# A nanobody against a DUF4251 domain

How does a binder grip a surface where aromatic rings lie among amides and acids? Covering the rings sheds water, but any polar group buried along the way needs a new partner. That was the problem posed by this site on a DUF4251 domain-containing protein from Flavobacteriales.

The target sequence was: MKFYITILLVTCAIFFSKLQAQQKDLSQEMLVKFQISDGTFNGVDITPTLIEQNAYLVIYQTIGSKTLYMANFWNKNNTQSYGKIYAMEKEHIVASDENYEADLFHFQWSYSNTYDTKKGTAKVELLKVYKPQGVYFKMTIIPEDLDVLVYRGFMEGSLDLTIYDRKN

The starting nanobody was: QVQLVESGGGLVQPGGSLRLSCAASRSLLDFDIVGWYRQAPGKERESVASHLSSGSTQYADSVKGRFTISRDNAKNTVYLQMNSLKPEDTAVYYCTTTRLMSLRSSWGQGTQVTVSS

Co-folded model of the target and the binder:
Amino acid sequence: MKFYITILLVTCAIFFSKLQAQQKDLSQEMLVKFQISDGTFNGVDITPTLIEQNAYLVIYQTIGSKTLYMANFWNKNNTQSYGKIYAMEKEHIVASDENYEADLFHFQWSYSNTYDTKKGTAKVELLKVYKPQGVYFKMTIIPEDLDVLVYRGFMEGSLDLTIYDRKN
Amino acid sequence: QVQLVESGGGLVQPGGSLRLSCAASRSLLDFDIVGWYRQAPGKERESVASHLSSGSTQYADSVKGRFTISRDNAKNTVYLQMNSLKPEDTAVYYCTTTRLMSLRSSWGQGTQVTVSS
Repeated sequence: MKFYITILLVTCAIFFSKLQAQQKDLSQEMLVKFQISDGTFNGVDITPTLIEQNAYLVIYQTIGSKTLYMANFWNKNNTQSYGKIYAMEKEHIVASDENYEADLFHFQWSYSNTYDTKKGTAKVELLKVYKPQGVYFKMTIIPEDLDVLVYRGFMEGSLDLTIYDRKN
Repeated sequence: QVQLVESGGGLVQPGGSLRLSCAASRSLLDFDIVGWYRQAPGKERESVASHLSSGSTQYADSVKGRFTISRDNAKNTVYLQMNSLKPEDTAVYYCTTTRLMSLRSSWGQGTQVTVSS
């Protein structure tokens, strides 16, 4: 009796491990993390709330997909907005005496909220600034109702848009 | 969904005071920001005073020291005490609530404040 139970548990563990390996092929890959240091909403400084929530964003893709996604996490309340990025455009800003080198991205974000199941679209402007201390960002998110959310902070990881450019 | 009803507007002489009230149809604890905006004719809407769920309050520079935002969570009511009123404070004042992760605000119908001799 116990011998057969032991063999069954070992067999299940091996099968389970192989199943987890297959699911890793279908997992999401984080391309860049946006560490938020401060922000505003419609001109109101929301930095205390962002700090309390340990808020951040990521851009990611599913393995085997060329589609880019963005998610915004508020960890204290375990809430998130997530969805597809599309219509991406990029402009490079050359460094000068008055400006750091930067990349300016404009894209649209089709999002869903996990906590109220509502959906929407927003225009997003992402300014990626190359400073000696690291890569900084300013992200402006404008939903259809013209509310304006601004995040600022720094970026970790690679925002490689060649995948987006290669597709139709 | 939240319904917001402002009251307390009116005509007041320069240097006078008004207290605006905003009754909400649900708990103010559901929102990240509750506050007041104003819009004068021909001008863009501006934030006047805000109360964040963190406990922080914020004011436009033009009203600091004269206006005070407060709230009564038990009554689901937000207040704006407006002292030392000036003609440039003349506007429609709107109560707002915001859930930041919804990326949207809810707005009341507005109440007119007129500061005039």

Every structure here came from a model, and every effect on binding was predicted from it, with nothing measured. Numbering runs sequentially along each chain, without an antibody scheme. Edits were always in the binder, and each round was compared with the best design so far, the parent sequence.

## CDR3 and its neighbours on the aromatic face

Round 1 paired Met101Gln with Ser102Ile in CDR3, and was predicted to benefit binding greatly. Met101 had lain against target Asn72, Trp74 and Tyr115, whereas glutamine met Asn77 and made a backbone hydrogen bond to Thr79. Ile102 traded serine's hydrogen bonds to target Tyr115 and Asp116 for nonpolar contact with Tyr115. Covering that ring may have helped, though neither edit was tested alone. This became the parent sequence.

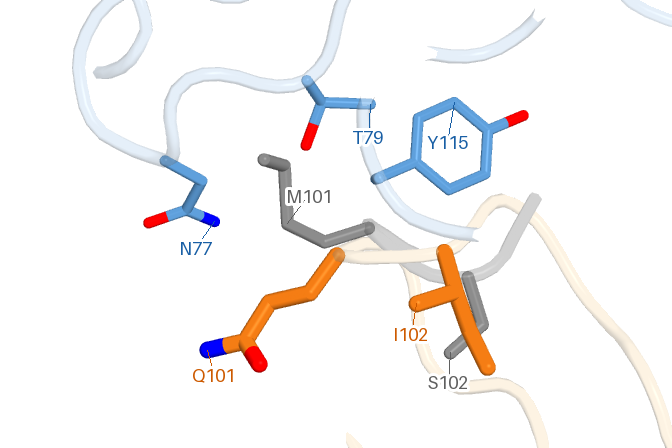
Met101Gln and Ser102Ile by target Asn77, Thr79 and Tyr115, with old side chains gray, new ones orange and target residues blue. Each close-up shows one of several predicted models, with close polar atoms joined by dashes; the discussion ignores those that don't recur across predictions.

Round 2 set Gln101Asn and Leu103His against the parent sequence, which held a large predicted advantage. The shorter amide only grazed target Asn77 and lost the backbone bond to Thr79. Histidine, more polar than leucine, kept target Trp74 but let go of Phe41.

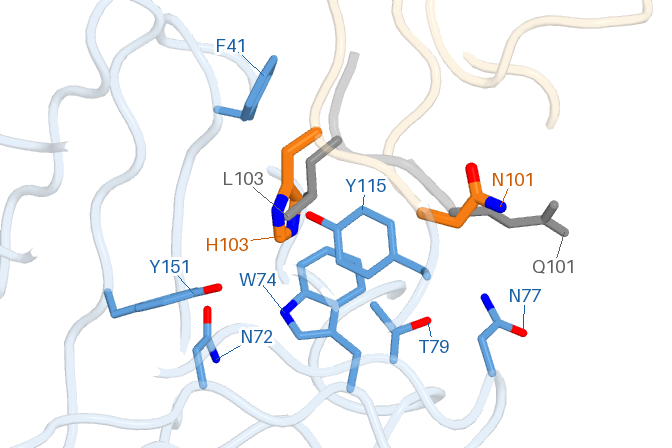
Gln101Asn and Leu103His near target Phe41, Trp74, Asn77 and Thr79.

In round 3, Gln58Lys in CDR2 and Gln101Met amounted to a steep downgrade in modelled binding. Gln58 had hydrogen-bonded to the backbone of target Asp45, and lysine hardly reached that residue despite its opposite charge. Methionine touched target Gln53, Trp74 and Asn77, but the bond to Thr79 was gone.

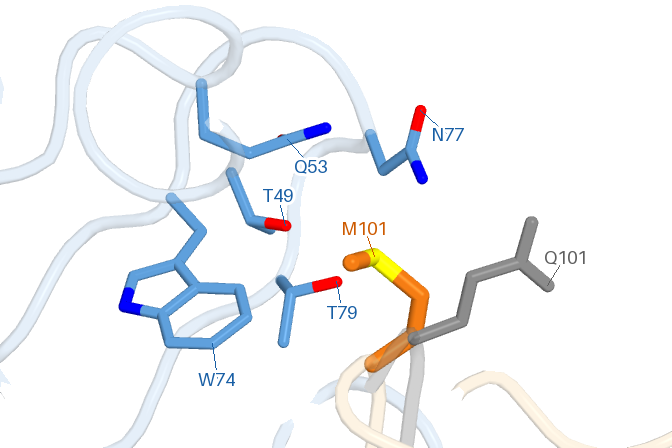
Gln101Met near target Gln53, Trp74, Asn77 and Thr79.

After Leu100Ile and Ser105Arg in round 4, predicted binding was much weaker. Ile100 kept target Phe41, Ile46 and Trp74 while exchanging Thr49 for Leu149. Arg105 swapped a hydrogen bond to target Asn42 for a salt bridge with Asp147. The binder also moved, and its framework Tyr37 lost target Asn42, which may have outweighed the new charge pair.

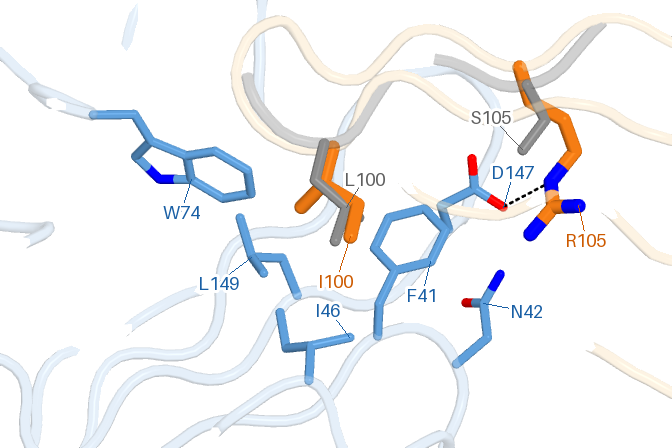
Leu100Ile and Ser105Arg among target Phe41, Asn42, Trp74 and Asp147.

Round 5 brought Ser50Thr in CDR2 and Leu103Met, and the computed verdict was strongly destabilizing for binding. Threonine touched target Val44, as serine had. Methionine left target Phe41 and Trp74 for Pro143 and Leu149. That exchange of nonpolar partners did not readily explain so large a loss.

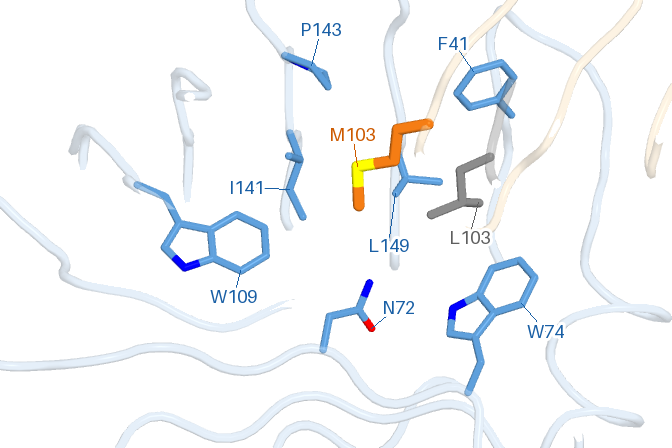
Leu103Met with target Phe41, Trp74, Pro143 and Leu149.

## CDR1 and the charged edge

With Ile33Val in CDR1 and Arg104Tyr in round 6, association was predicted to be heavily disfavored. The smaller valine only brushed target Val44. Arg104 had formed a salt bridge with target Asp116, albeit near the like charge of Lys118, and tyrosine gave that up without finding a firm partner.

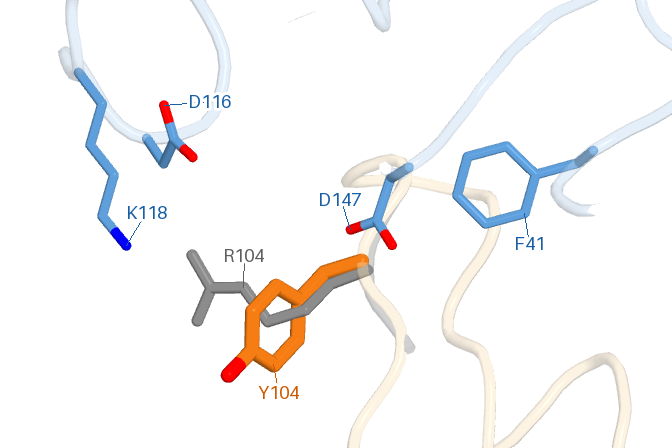
Arg104Tyr near target Phe41, Asp116, Lys118 and Asp147.

Round 7 combined Ile33Thr with Arg104Tyr, a pair likely to be very detrimental to binding. The model could not place this binder reliably, so no new contacts could be read. The edits had removed a nonpolar partner for target Val44 and the charge facing Asp116.

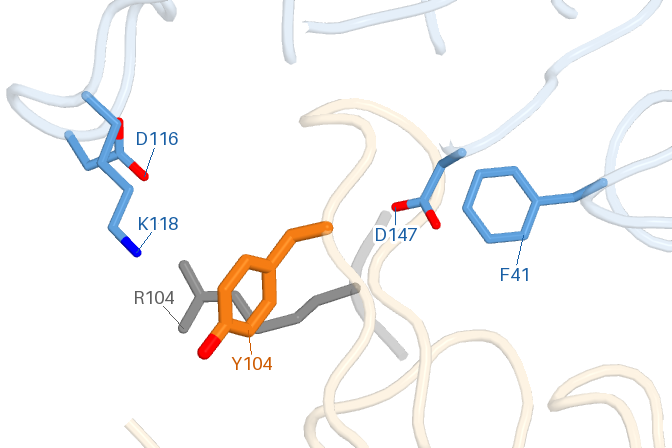
Arg104Tyr, here accompanying Ile33Thr, near target Asp116 and Lys118.

## CDR2 and the pocket by target Tyr111

Round 8 tried Gln58Tyr with Leu103Phe, and the predicted advantage went to the parent sequence by a wide margin. Phenylalanine entered a pocket lined by target Trp109, Tyr111, Ile141, Pro143 and Leu149. But Tyr58 abandoned target Asp45 for Val44, the binder settled differently, and its Tyr37 lost the backbone bond to target Asn42. Filling the pocket was apparently not enough.

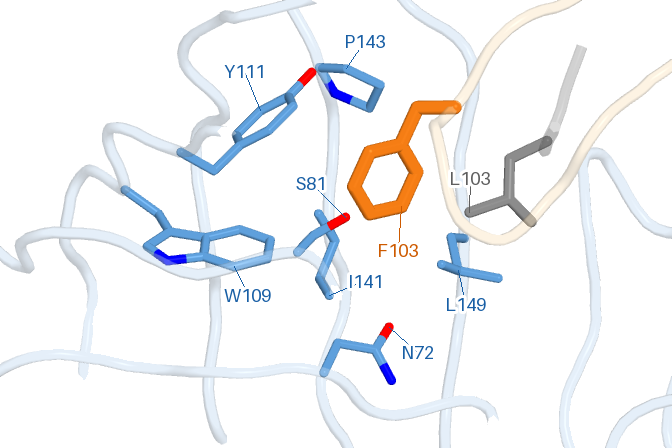
Leu103Phe among target Trp109, Tyr111, Pro143 and Leu149.

Ile33Leu and Leu103Asn, in round 9, were a major downgrade to predicted binding. In the repositioned binder, Leu33 met target Phe41 in place of Val44. The small, polar Asn103 made only glancing contacts where leucine had covered target Phe41 and Trp74, and binder Ile102 came off target Tyr115.

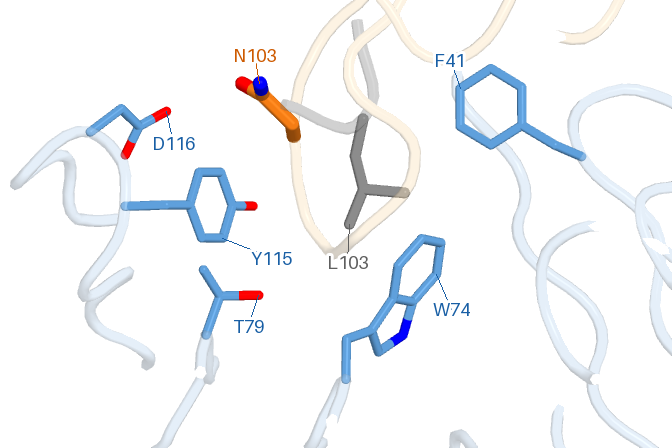
Leu103Asn near target Phe41, Trp74 and Tyr115.

Following Leu52Pro in CDR2 and Ile102Leu in round 10, modelled binding was far weaker. Leu52 had only skimmed target Val44 and Asp45, and proline made no lasting contact. Leu102 still covered target Tyr115, though binder Gln101 lost its backbone bond to target Thr79. These modest changes left the size of the drop unexplained.

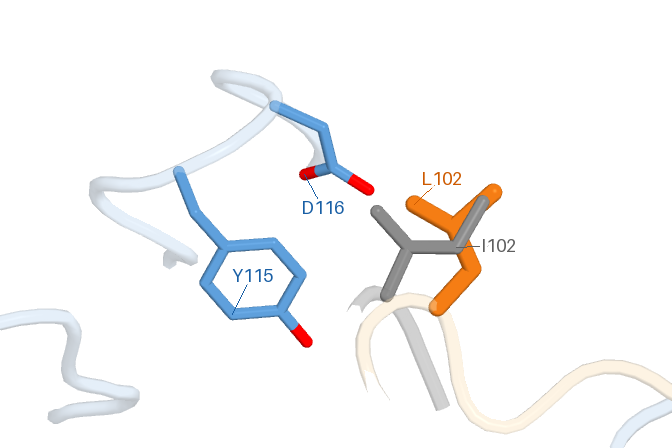
Ile102Leu beside target Tyr115 and Asp116.

## Around target Phe41 and along CDR3

Round 11 introduced Thr98Lys and Ile102Pro, computed to destabilize binding severely. No trustworthy arrangement of the complex emerged. Thr98 had rested against target Phe41, and Ile102 against Tyr115. A charge might have been costly to bury there, and proline might have distorted the loop.

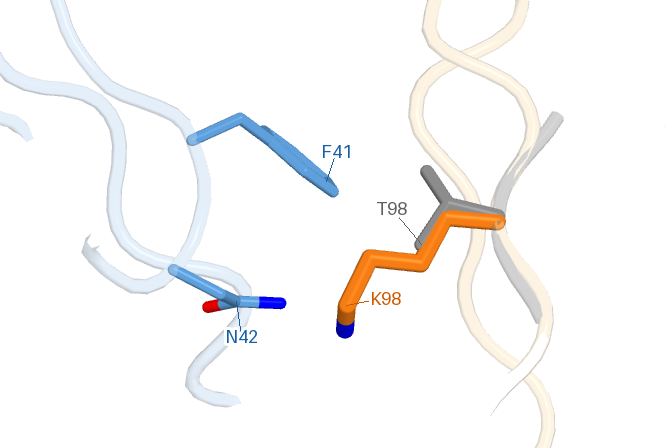
Thr98Lys overlaid on the parent complex by target Phe41 and Asn42.

For the binder carrying Ser50Trp and Leu100Ser in round 12, predicted association was strongly disfavored. Leu100 had nestled among target Phe41, Ile46, Thr49 and Trp74, and serine retained only Phe41. The bulky Trp50 still touched target Val44, but the binder shifted. Emptying that hydrophobic seat was one plausible cost.

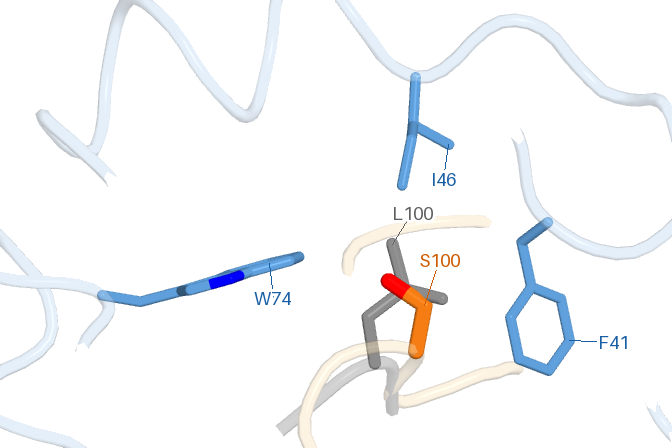
Leu100Ser near target Phe41, Ile46 and Trp74.

In round 13, Leu100Ala with Arg104Gly was expected to harm binding badly. The model found no dependable placement. Alanine presumably could not fill the space between target Phe41 and Trp74, and glycine had no side chain to offer Asp116.

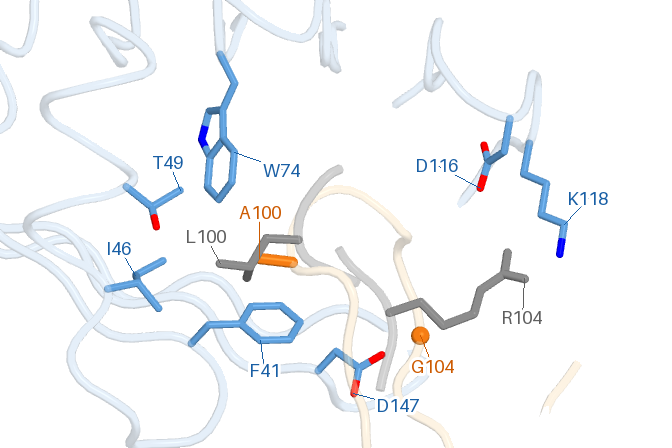
Leu100Ala and Arg104Gly overlaid on the parent complex by target Phe41, Trp74 and Asp116.

Round 14 tested Ile33Met with Arg104Pro, and the parent sequence had a large computed advantage. Again the docking was too uncertain to read. Methionine replaced the branched side chain against target Val44, while proline removed the charge facing Asp116 and would have constrained the backbone.

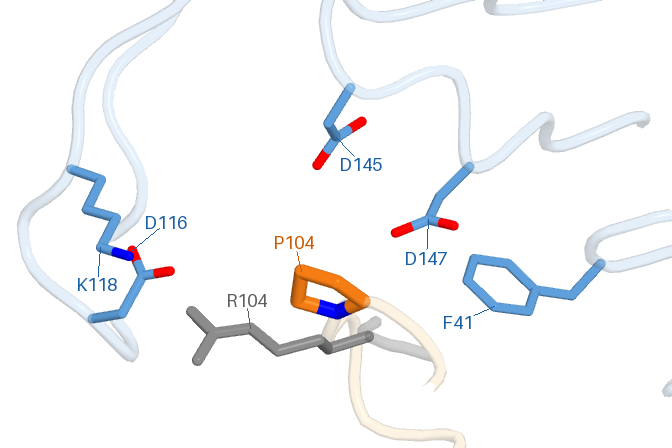
Arg104Pro overlaid on the parent complex by target Asp116 and Lys118.

## The target's strands and the helix at Pro48

Gln101Glu and Leu103Ile, in round 15, were a plain downgrade to predicted binding. Glutamate left target Asn77 for Trp74 and Thr79, with a backbone bond to Ser81 but no salt bridge for its charge. Isoleucine moved from target Phe41 and Trp74 to Trp109, Pro143 and Leu149. As the binder repositioned, its Tyr37 again lost the bond to target Asn42.

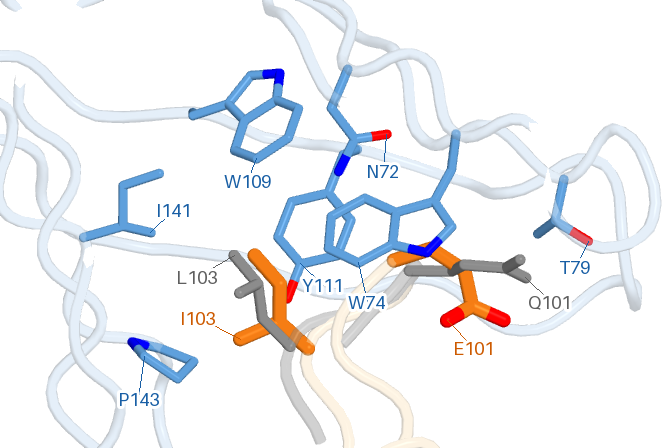
Gln101Glu and Leu103Ile near target Trp74, Thr79, Trp109 and Pro143.

After Ser54Val in CDR2 and Leu103Tyr in round 16, predicted binding was stronger. Ser54 had made no consistent contact, whereas valine lay against the target helix at Pro48, Thr49 and Glu52. Tyr103 left target Phe41 and Trp74 for the pocket of Ser81, Trp109, Tyr111, Pro143 and Leu149, and hydrogen-bonded to Asn72. A ring with a polar tip seemed to suit this partly polar pocket, though valine may have shared the credit. This became the parent sequence.

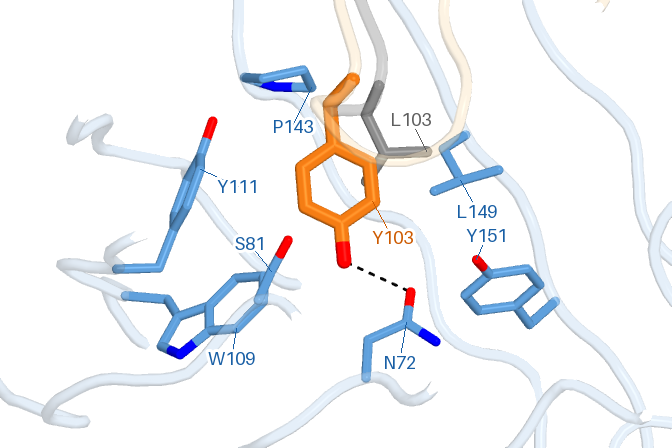
Leu103Tyr among target Asn72, Ser81, Trp109, Tyr111, Pro143 and Leu149.

Round 17 made Gln101Val and Tyr103Phe, judged by the model to be highly destabilizing for binding. Gln101 had by then been hydrogen-bonding to target Asn77, Thr79 and Ser81, and valine kept only contact with Trp74. Without the hydroxyl, Phe103 lost target Asn72 and held just Leu149. The polar groups probably helped seat the loop, although they were removed together.

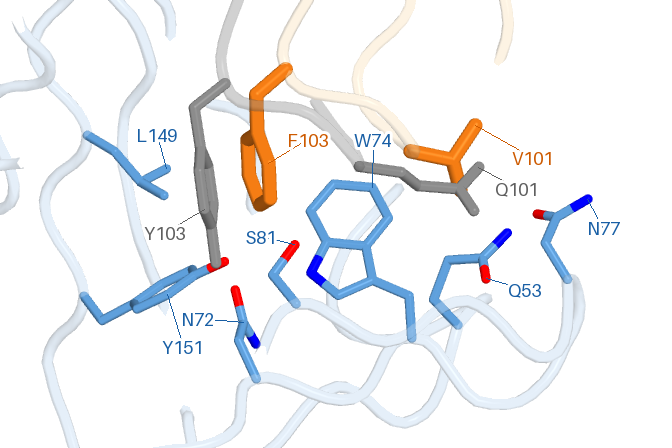
Gln101Val and Tyr103Phe near target Asn72, Trp74, Asn77 and Leu149.

With Ile33Val and Thr98Ile in round 18, association was predicted to be favored over the parent sequence. Val33 eased away from target Val44, which binder Tyr37 now touched. Ile98 met target Phe41 as threonine had, with a wholly nonpolar side chain that may have suited the ring better. Binder Ser105 also gained a hydrogen bond to target Asp147. Ile33Val had appeared in the losing pair of round 6, so its own effect remained unclear. Both edits were kept.

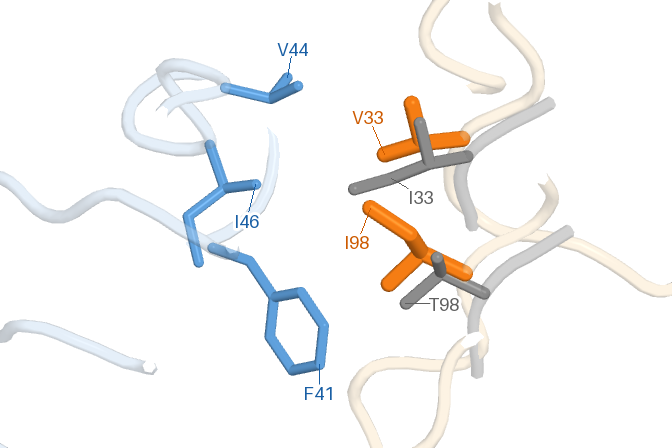
Ile33Val and Thr98Ile by target Phe41, Val44 and Ile46.

## The interface as a whole

The design from round 18 was the best overall, carrying Ile33Val, Ser54Val, Thr98Ile, Met101Gln, Ser102Ile and Leu103Tyr. Its interface was modelled with confidence, and its predicted binding was far better than at the start.

Its sequence was: QVQLVESGGGLVQPGGSLRLSCAASRSLLDFDVVGWYRQAPGKERESVASHLSVGSTQYADSVKGRFTISRDNAKNTVYLQMNSLKPEDTAVYYCTTIRLQIYRSSWGQGTQVTVSS

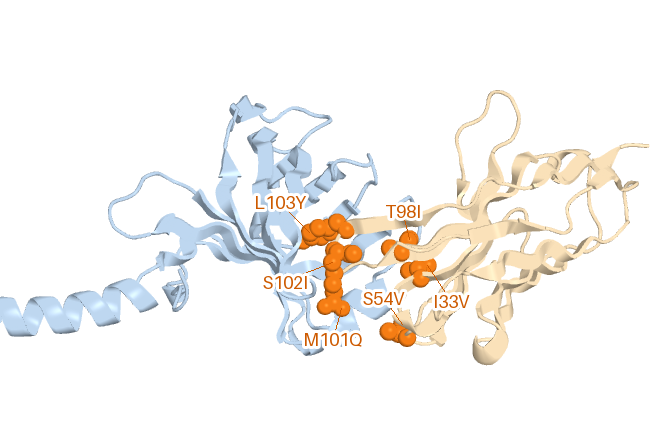
The final complex, with the target pale blue, the binder pale orange and side chains differing from the start as orange spheres.

So what did this target want? The predictions favored a CDR3 with nonpolar side chains against the target's rings: Ile98 on Phe41, Leu100 between Phe41 and Trp74, and Ile102 on Tyr115. They favored hydrogen-bonding groups alongside, with binder Gln101 reaching target Asn77 and Thr79, and binder Tyr103 filling the pocket while bonding to target Asn72. Outside CDR3, the favored design set Val54 against the target helix and kept Tyr37 and Gln58 bonded to the target backbone at Asn42 and Asp45.

Since edits came in pairs, the warnings are tentative. The predictions went against variants that shrank binder Leu100, put a charge at 58, 98 or 101, or placed proline in CDR2 or CDR3. They also went against every variant replacing Arg104, although it made no steady contact in the final model. Extra contacts at the price of shifting the binder were not favored either.